# Nanobody variants against Paenibacillus PqqD

The target is coenzyme PQQ synthesis protein D (PqqD) from Paenibacillus.

Target sequence: MASYIHKEKFEVLELDGESVILNADAFMVTTLNEVGSFCWSLLHEPCTIRQMIQTVQTHYAVEDESIEQDIEQFVTHLMDCGLIRHAS

Starting nanobody, numbered sequentially along the chain: QVQLQESGGGLVQAGGSLRLSCAASGRTSGRVLAGWFRQAPGKEREFVAAIIWLLGTTYDADSVKGRFAISRDNAKNTVYLQMNSLKPEDTAVYYCAAKVVFREGDGISDDLYWGQGTQVTVSS

Structure prediction before any mutation:
Amino acid sequence: MASYIHKEKFEVLELDGESVILNADAFMVTTLNEVGSFCWSLLHEPCTIRQMIQTVQTHYAVEDESIEQDIEQFVTHLMDCGLIRHAS
Amino acid sequence: QVQLQESGGGLVQAGGSLRLSCAASGRTSGRVLAGWFRQAPGKEREFVAAIIWLLGTTYDADSVKGRFAISRDNAKNTVYLQMNSLKPEDTAVYYCAAKVVFREGDGISDDLYWGQGTQVTVSS
Repeated sequence: MASYIHKEKFEVLELDGESVILNADAFMVTTLNEVGSFCWSLLHEPCTIRQMIQTVQTHYAVEDESIEQDIEQFVTHLMDCGLIRHAS
Repeated sequence: QVQLQESGGGLVQAGGSLRLSCAASGRTSGRVLAGWFRQAPGKEREFVAAIIWLLGTTYDADSVKGRFAISRDNAKNTVYLQMNSLKPEDTAVYYCAAKVVFREGDGISDDLYWGQGTQVTVSS
């Protein structure tokens, strides 16, 4: 069961509940909307996709089935951008 | 719209120094990263150095670490690259780059801007 954690070396700017993640080594910027920023905050600690889905569902009430694909795509996107790594 | 203009390139002997400048104009208020890239003949453009505009934190490529230093002057809207102990393999066109964030619809977007480049030639 894979868990994920964000890498600690990125500076993050917060703007009205949204986030701008700076990967200066790669000269990249990644922007996150409010839900993405919430998910990013969970990645301060090792977190599985299942845990993330459950936490988001609890926080935003029951919108459960459409959220699972969005969270899987979100995690894949962050891995592709080099912003998160496998924790275990 | 952001425009970037490099200056300070030229011909220098190995072991010498140059300072590149990159002046920004236009809507620069959302600039979050500034940096330098270079492209030697027959090679892909490669990262040289970056600075986080607000914090001043700098990042250098391993190939130039200890020899090059990026800096900025916020009042002049300008980023610099101090290049010391130059080697023939540093010969390249050097490009200034900037990442600028802006509000677009329901979210935040970013754009990448490039200067036109300045030639640095290091002779042996």

All structures and binding effects described here are computed, not measured.

## Gly35Val + Ile108Val

In the starting binder, CDR1 Gly35 grazes target Phe27, while CDR3 Ile108 contacts target Leu15, Glu18, Val20 and Thr31. Introducing Gly35Val + Ile108Val gives looser predicted binding, so the starting design remains the running best. The pose changes: Val35 meets target Leu22, and Val108 keeps only backbone hydrogen bonding with Thr31. Added bulk at 35 or lost nonpolar contact at 108 could be responsible.

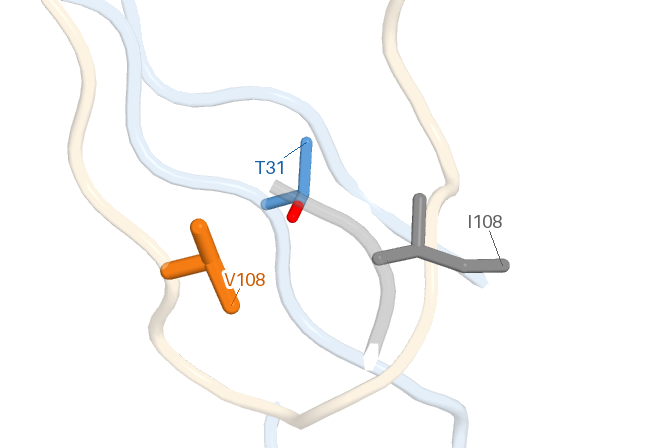
Ile108Val near target Thr31, with the old binder laid onto the new pose, the old side chain gray, the new one orange and target residues blue. Only one of the repeated predictions is pictured each time, with dashes for its possible hydrogen bonds; the text goes by what most predictions agree on, which may be fewer bonds.

## Tyr59Arg + Lys99Tyr

CDR2 Tyr59 touches target Ala24, and CDR3 Lys99 lies against target Phe27 and Val29. Versus the running best, this variant is predicted to bind tighter, and both edits carry forward. Arg59 adds a salt bridge to target Asp25. Tyr99 covers Phe27, Met28 and Val29 and hydrogen-bonds to the Phe27 backbone. Both plausibly help, placing a positive charge beside an acid and a ring on a nonpolar patch.

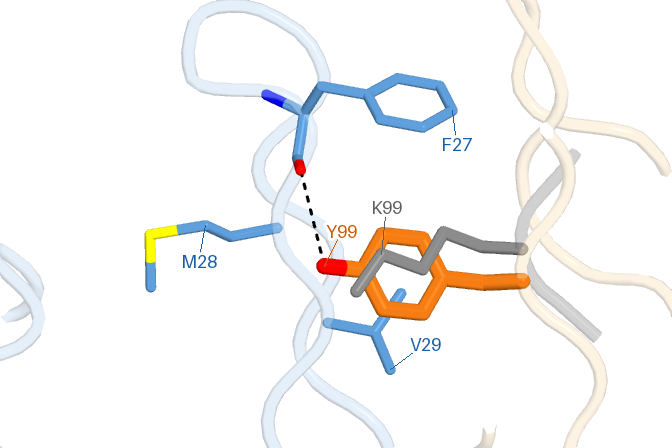
Lys99Tyr with target Phe27, Met28 and Val29.

## Thr57Val + Ile108Leu

CDR2 Thr57 has no stable target contact, and Ile108 now touches target Glu18 and Thr31. The predicted effect on binding is roughly null, and neither edit is kept. Val57 also lacks a partner, while Leu108 retains both neighbors and makes a backbone hydrogen bond to Thr31, consistent with a conservative exchange.

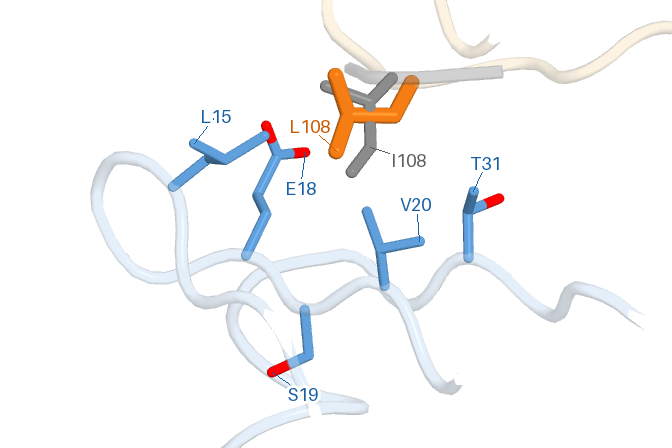
Ile108Leu with target Leu15, Glu18, Ser19, Val20 and Thr31.

## Tyr99Leu + Val101Ser

In CDR3, Tyr99 covers target Phe27 through Val29, and Val101 touches target Val20. Computed affinity falls sharply relative to the running best, which stands. No reliable pose emerges, so any explanation is tentative, but the pair removes an aromatic ring, its hydrogen-bonding hydroxyl and a nonpolar partner for Val20.

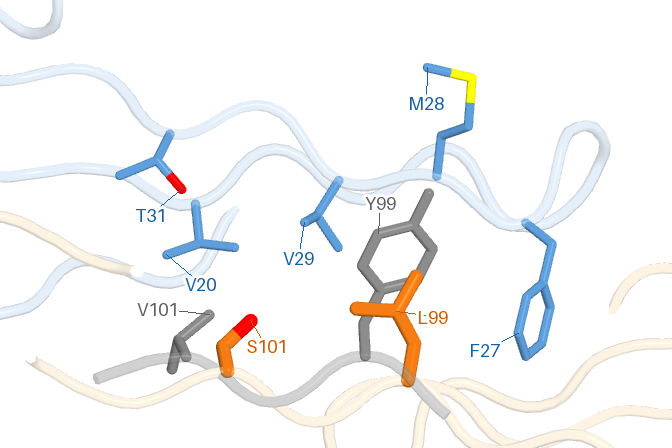
Tyr99Leu + Val101Ser with target Val20, Phe27, Met28, Val29 and Thr31.

## Leu33Ile + Val101Pro

CDR1 Leu33 sits against target Ala24, Phe27 and Val29, and Val101 against target Val20. With these edits, the binder's hold is expected to loosen greatly, and both are dropped. The model cannot place the variant with confidence. Isoleucine branches closer to the backbone and proline restricts the loop, so either might spoil the fit.

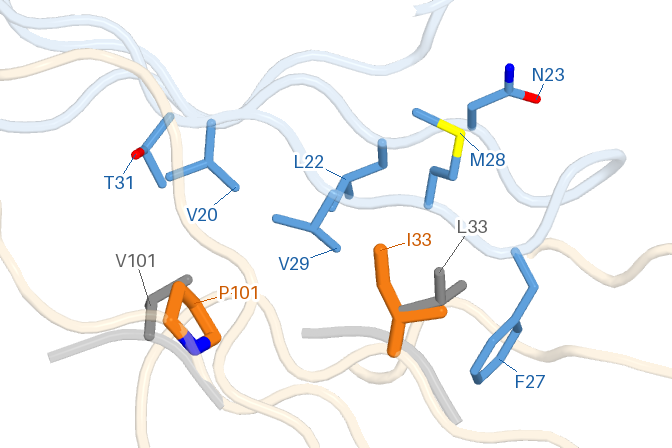
Leu33Ile + Val101Pro, laid onto the earlier design's pose, near target Val20, Leu22, Phe27 and Val29.

## Ala50Tyr + Arg103Lys

CDR2 Ala50 touches target Phe27, and CDR3 Arg103 forms a salt bridge with target Glu18. Introducing this pair yields tighter predicted binding and a new running best. Tyr50 spans target Ala24, Asp25 and Phe27 and hydrogen-bonds to Asp25, while Lys103 preserves the salt bridge. The tyrosine's wider reach is the likelier cause, although the edits are not tested separately here.

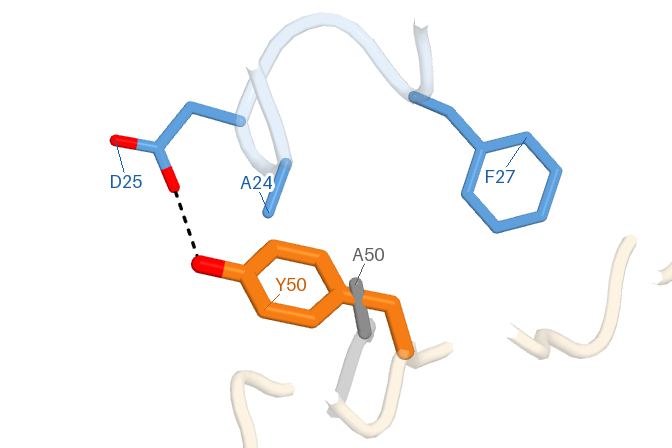
Ala50Tyr with target Ala24, Asp25 and Phe27.

## Leu33His + Tyr50Leu

Binder Leu33 and Tyr50 both contact target Ala24 and Phe27, with Tyr50 also bonding to Asp25. This variant is predicted to bind far more weakly than the running best and is set aside. Its pose is uncertain. Histidine brings polarity to a nonpolar patch, and leucine cannot supply the side-chain hydrogen bond, so both may contribute.

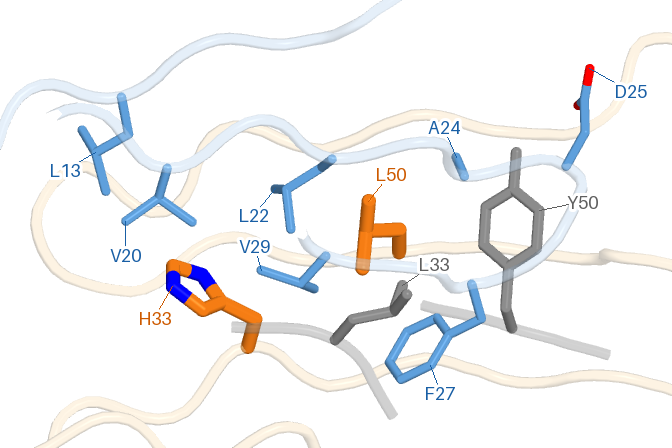
Leu33His + Tyr50Leu near target Leu22, Ala24, Asp25, Phe27 and Val29.

## Ile52Thr + Asp110Ser

CDR2 Ile52 touches target Ala24, while CDR3 Asp110 contacts target Val29 and hydrogen-bonds to Thr31. The computed effect is favorable, and both edits join the running best. Thr52 touches target Leu22 and hydrogen-bonds to Glu11, which binder Leu54 and the Leu55 backbone also engage. Ser110 only skims the target. A small hydroxyl side chain may seat CDR2 better, and removing a negative charge may suit this acidic target.

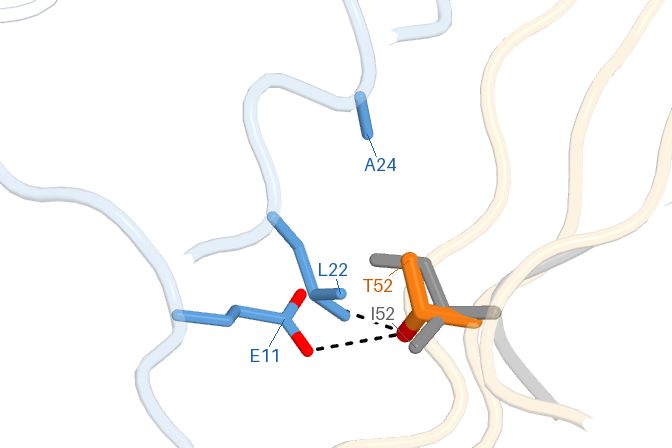
Ile52Thr with target Glu11, Leu22 and Ala24.

## Leu33Tyr + Leu54Gly

Binder Leu33 contacts target Ala24, Phe27 and Val29, and CDR2 Leu54 lies along target Glu11, Val12 and Leu13. Predicted affinity drops steeply, leaving the running best unchanged. Tyr33 reaches further and hydrogen-bonds to the target backbone at Asn23 and Ala24, but Gly54 makes almost no contact. Binder Tyr99 and Thr57 lose their hydrogen bonds to the target, suggesting that the new contacts come at the expense of established ones.

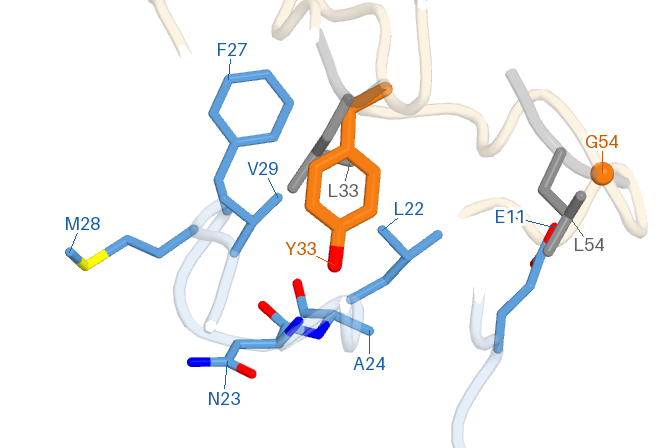
Leu33Tyr + Leu54Gly near target Glu11, Leu22, Asn23, Ala24 and Phe27.

## Leu33Asp + Tyr50Thr

Binder Leu33 and Tyr50 share target Ala24 and Phe27. With both replaced, the modelled hold loosens greatly, and the pair is discarded. No dependable pose results. A carboxylate probably suits this nonpolar patch poorly, and threonine is likely too short to reproduce tyrosine's reach to Asp25.

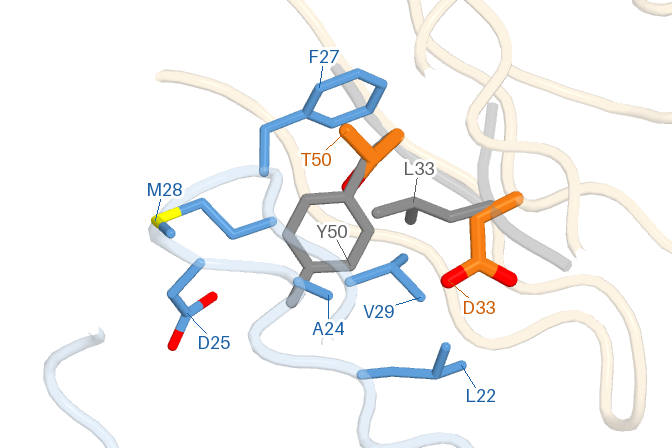
Leu33Asp + Tyr50Thr, laid onto the earlier design's pose, near target Ala24, Asp25, Phe27 and Val29.

## Leu33Trp + Ala34Val

In CDR1, Leu33 rests on target Ala24, Phe27 and Val29, while Ala34 only brushes Phe27. Introducing these edits gives much looser predicted binding, and neither is retained. The binder's placement is unresolved, so crowding by the two larger side chains is only a possible explanation.

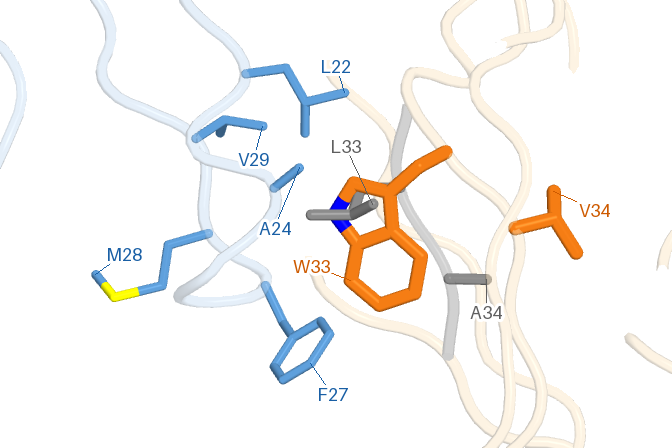
Leu33Trp + Ala34Val near target Leu22, Ala24, Phe27 and Val29.

## Val32Ser + Ala97Arg

CDR1 Val32 touches target Leu22 and Val29, and CDR3 Ala97 touches target Phe27. Against the running best, the variant is expected to bind far more weakly and is not kept. Ser32 loses Val29, Arg97 meets only Phe27, and the salt bridge from binder Lys103 to target Glu18 disappears. Both edits put polar groups against nonpolar surface, a likely cost.

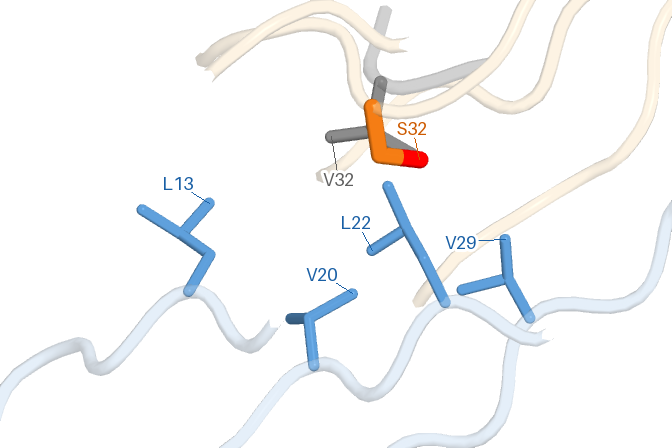
Val32Ser with target Leu13, Val20, Leu22 and Val29.

## Leu55Trp + Arg59Asn

In CDR2, Leu55 contacts target Glu11 and bonds to it through the backbone, while Arg59 pairs with target Asp25. The predicted effect is about neutral, so the running best stands. Trp55 extends to target Lys9 and Phe10, Asn59 trades the salt bridge for a hydrogen bond, and binder Lys103 loses target Glu18. Gains and losses may cancel.

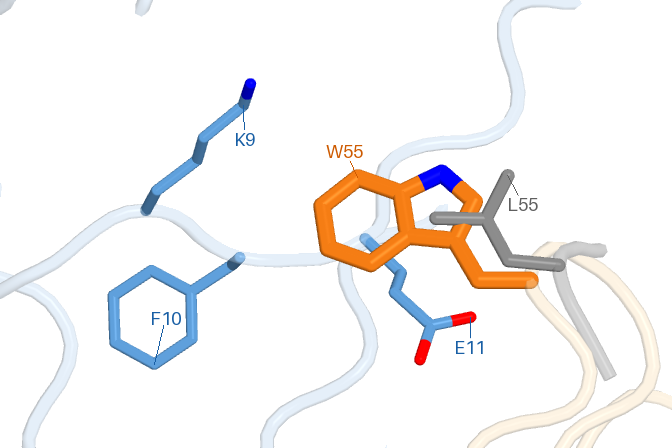
Leu55Trp with target Lys9, Phe10 and Glu11.

## Gly35Lys + Gly107Ser

Binder Gly35 lightly touches target Phe27, as CDR3 Gly107 does target Glu18. Computed affinity decreases relative to the running best, and the edits are dropped. Ser107 remains marginal. Lys35 contacts Phe27, but binder Tyr50 and framework Phe37 lose that ring. As with valine earlier, there may be little room for a side chain at 35.

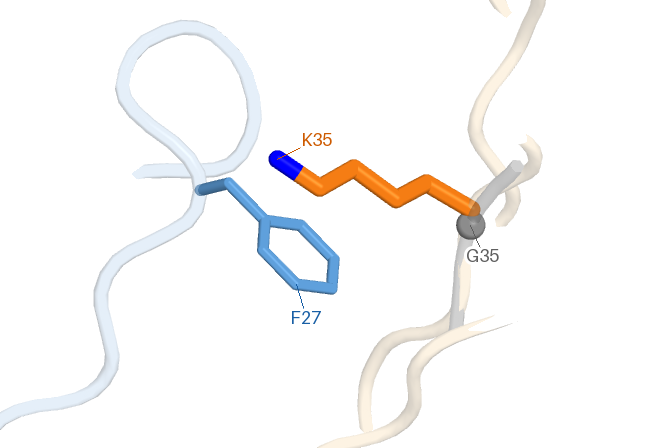
Gly35Lys with target Phe27.

## Tyr50Ala + Ile108Ser

Binder Tyr50 spans target Ala24, Asp25 and Phe27, and Ile108 touches target Glu18 and Thr31. With this pair present, the hold is predicted to loosen, so both original residues stay. Ala50 retains only Phe27. Ser108 hydrogen-bonds to Glu18 and, through its backbone, to Thr31, but this apparently cannot offset the lost packing and the loss of Lys103's salt bridge to Glu18.

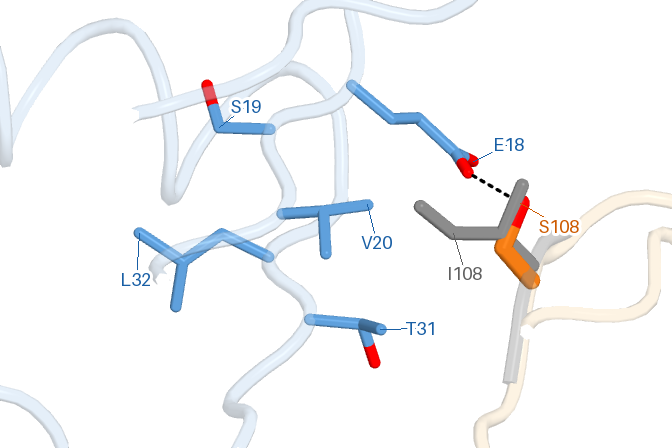
Ile108Ser with target Glu18, Ser19, Val20, Thr31 and Leu32.

## Val101Phe + Ile108Tyr

Binder Val101 touches target Val20, and Ile108 touches target Glu18 and Thr31. Introducing both aromatics gives looser modelled binding, and neither carries forward. Phe101 shifts to target Leu13 and Leu15, while Tyr108 reaches Leu15 and hydrogen-bonds to Asp16. The contacts do not clearly explain the decline, though Phe101 does leave Val20.

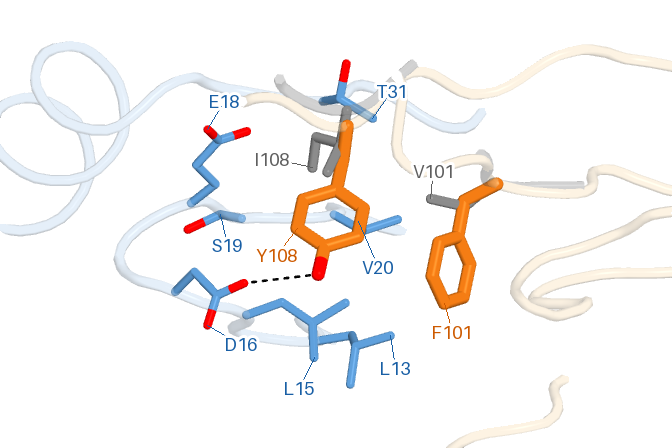
Val101Phe + Ile108Tyr near target Leu13, Leu15, Asp16, Glu18, Val20 and Thr31.

## Lys103Arg + Ser109Gly

In CDR3, Lys103 forms salt bridges with target Asp16 and Glu18, and Ser109 grazes target Thr31. The variant and the running best are predicted to bind about equally, and no change is adopted. Arg103 keeps the salt bridges and Gly109 stays peripheral, suggesting that either positive side chain serves at 103.

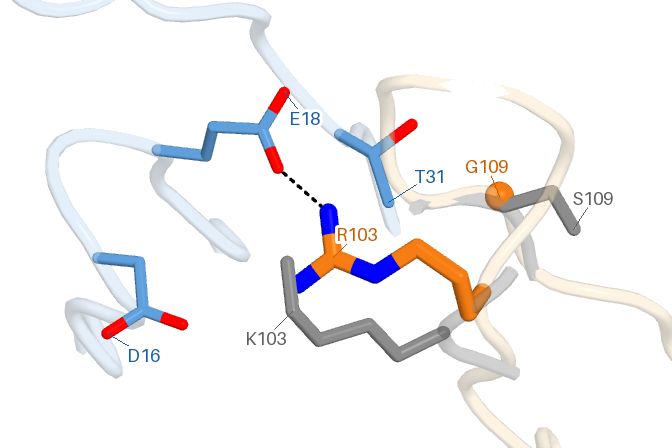
Lys103Arg + Ser109Gly with target Asp16, Glu18 and Thr31.

## Leu54Phe + Tyr99Phe

Binder Leu54 lines target Glu11 through Leu13, while Tyr99 covers target Phe27 through Val29 and bonds to the Phe27 backbone. The computed effect is strongly unfavorable, and the running best is retained. Phe54 makes only a backbone hydrogen bond to Glu11. Phe99 still covers its patch and adds Leu22, but loses the hydrogen bond. The missing hydroxyl, the lost leucine packing, or both could account for the decline.

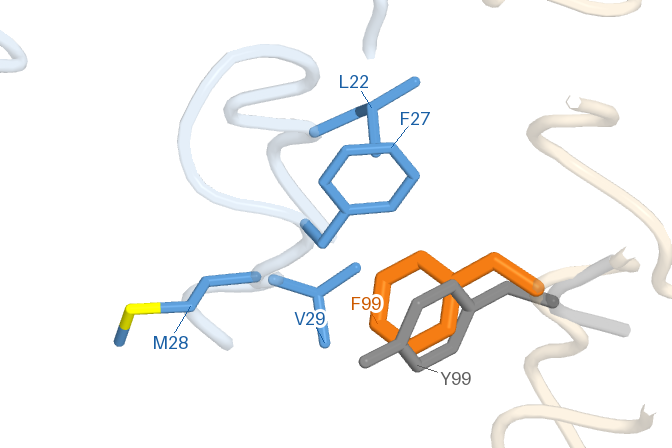
Tyr99Phe with target Leu22, Phe27, Met28 and Val29, with the old binder laid onto the new pose.

## Final design

The best design overall carries Ala50Tyr + Ile52Thr + Tyr59Arg + Lys99Tyr + Arg103Lys + Asp110Ser. It is predicted to bind far better than the starting nanobody, with a confidently modelled interface.

Final sequence: QVQLQESGGGLVQAGGSLRLSCAASGRTSGRVLAGWFRQAPGKEREFVAYITWLLGTTRDADSVKGRFAISRDNAKNTVYLQMNSLKPEDTAVYYCAAYVVFKEGDGISSDLYWGQGTQVTVSS

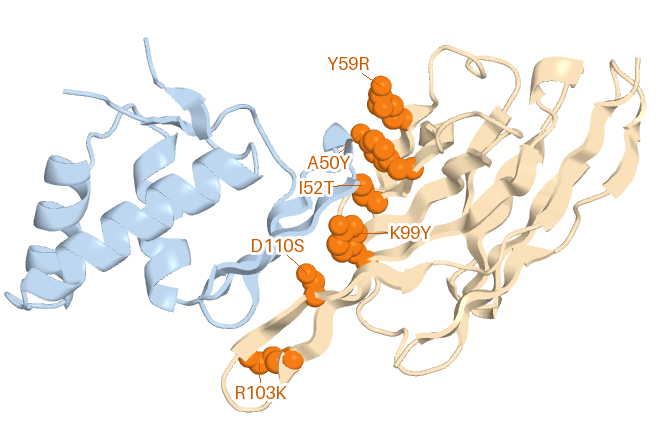
The whole final complex, with the target pale blue, the binder pale orange and side chains that differ from the start as orange spheres.

## What the predictions favor

The predictions favor a nonpolar center bordered by partners for the target's acids, though paired edits leave individual contributions uncertain. Binder Val32, Leu33, Phe37 and Ala97 cover the patch formed by target Leu22, Ala24, Phe27 and Val29. Tyrosines at binder 50 and 99 combine ring packing there with hydrogen bonds to target Asp25 and the Phe27 backbone.

At the border, target Glu11 is met by binder Thr52, Thr57 and the Leu55 backbone, with Leu54 alongside. Target Asp16 and Glu18 suit lysine or arginine at binder 103, and Asp25 suits Arg59, although asparagine is tolerated alongside Trp55. Valine is favored at binder 101, and isoleucine or leucine at 108.

The changes to avoid are added bulk at binder 35, polar or charged residues at 32 and 97, aromatics at 101 and 108 together, and loss of Leu54 or either interface tyrosine. Leu33 warrants particular caution, since every variant replacing it is predicted to bind far more weakly.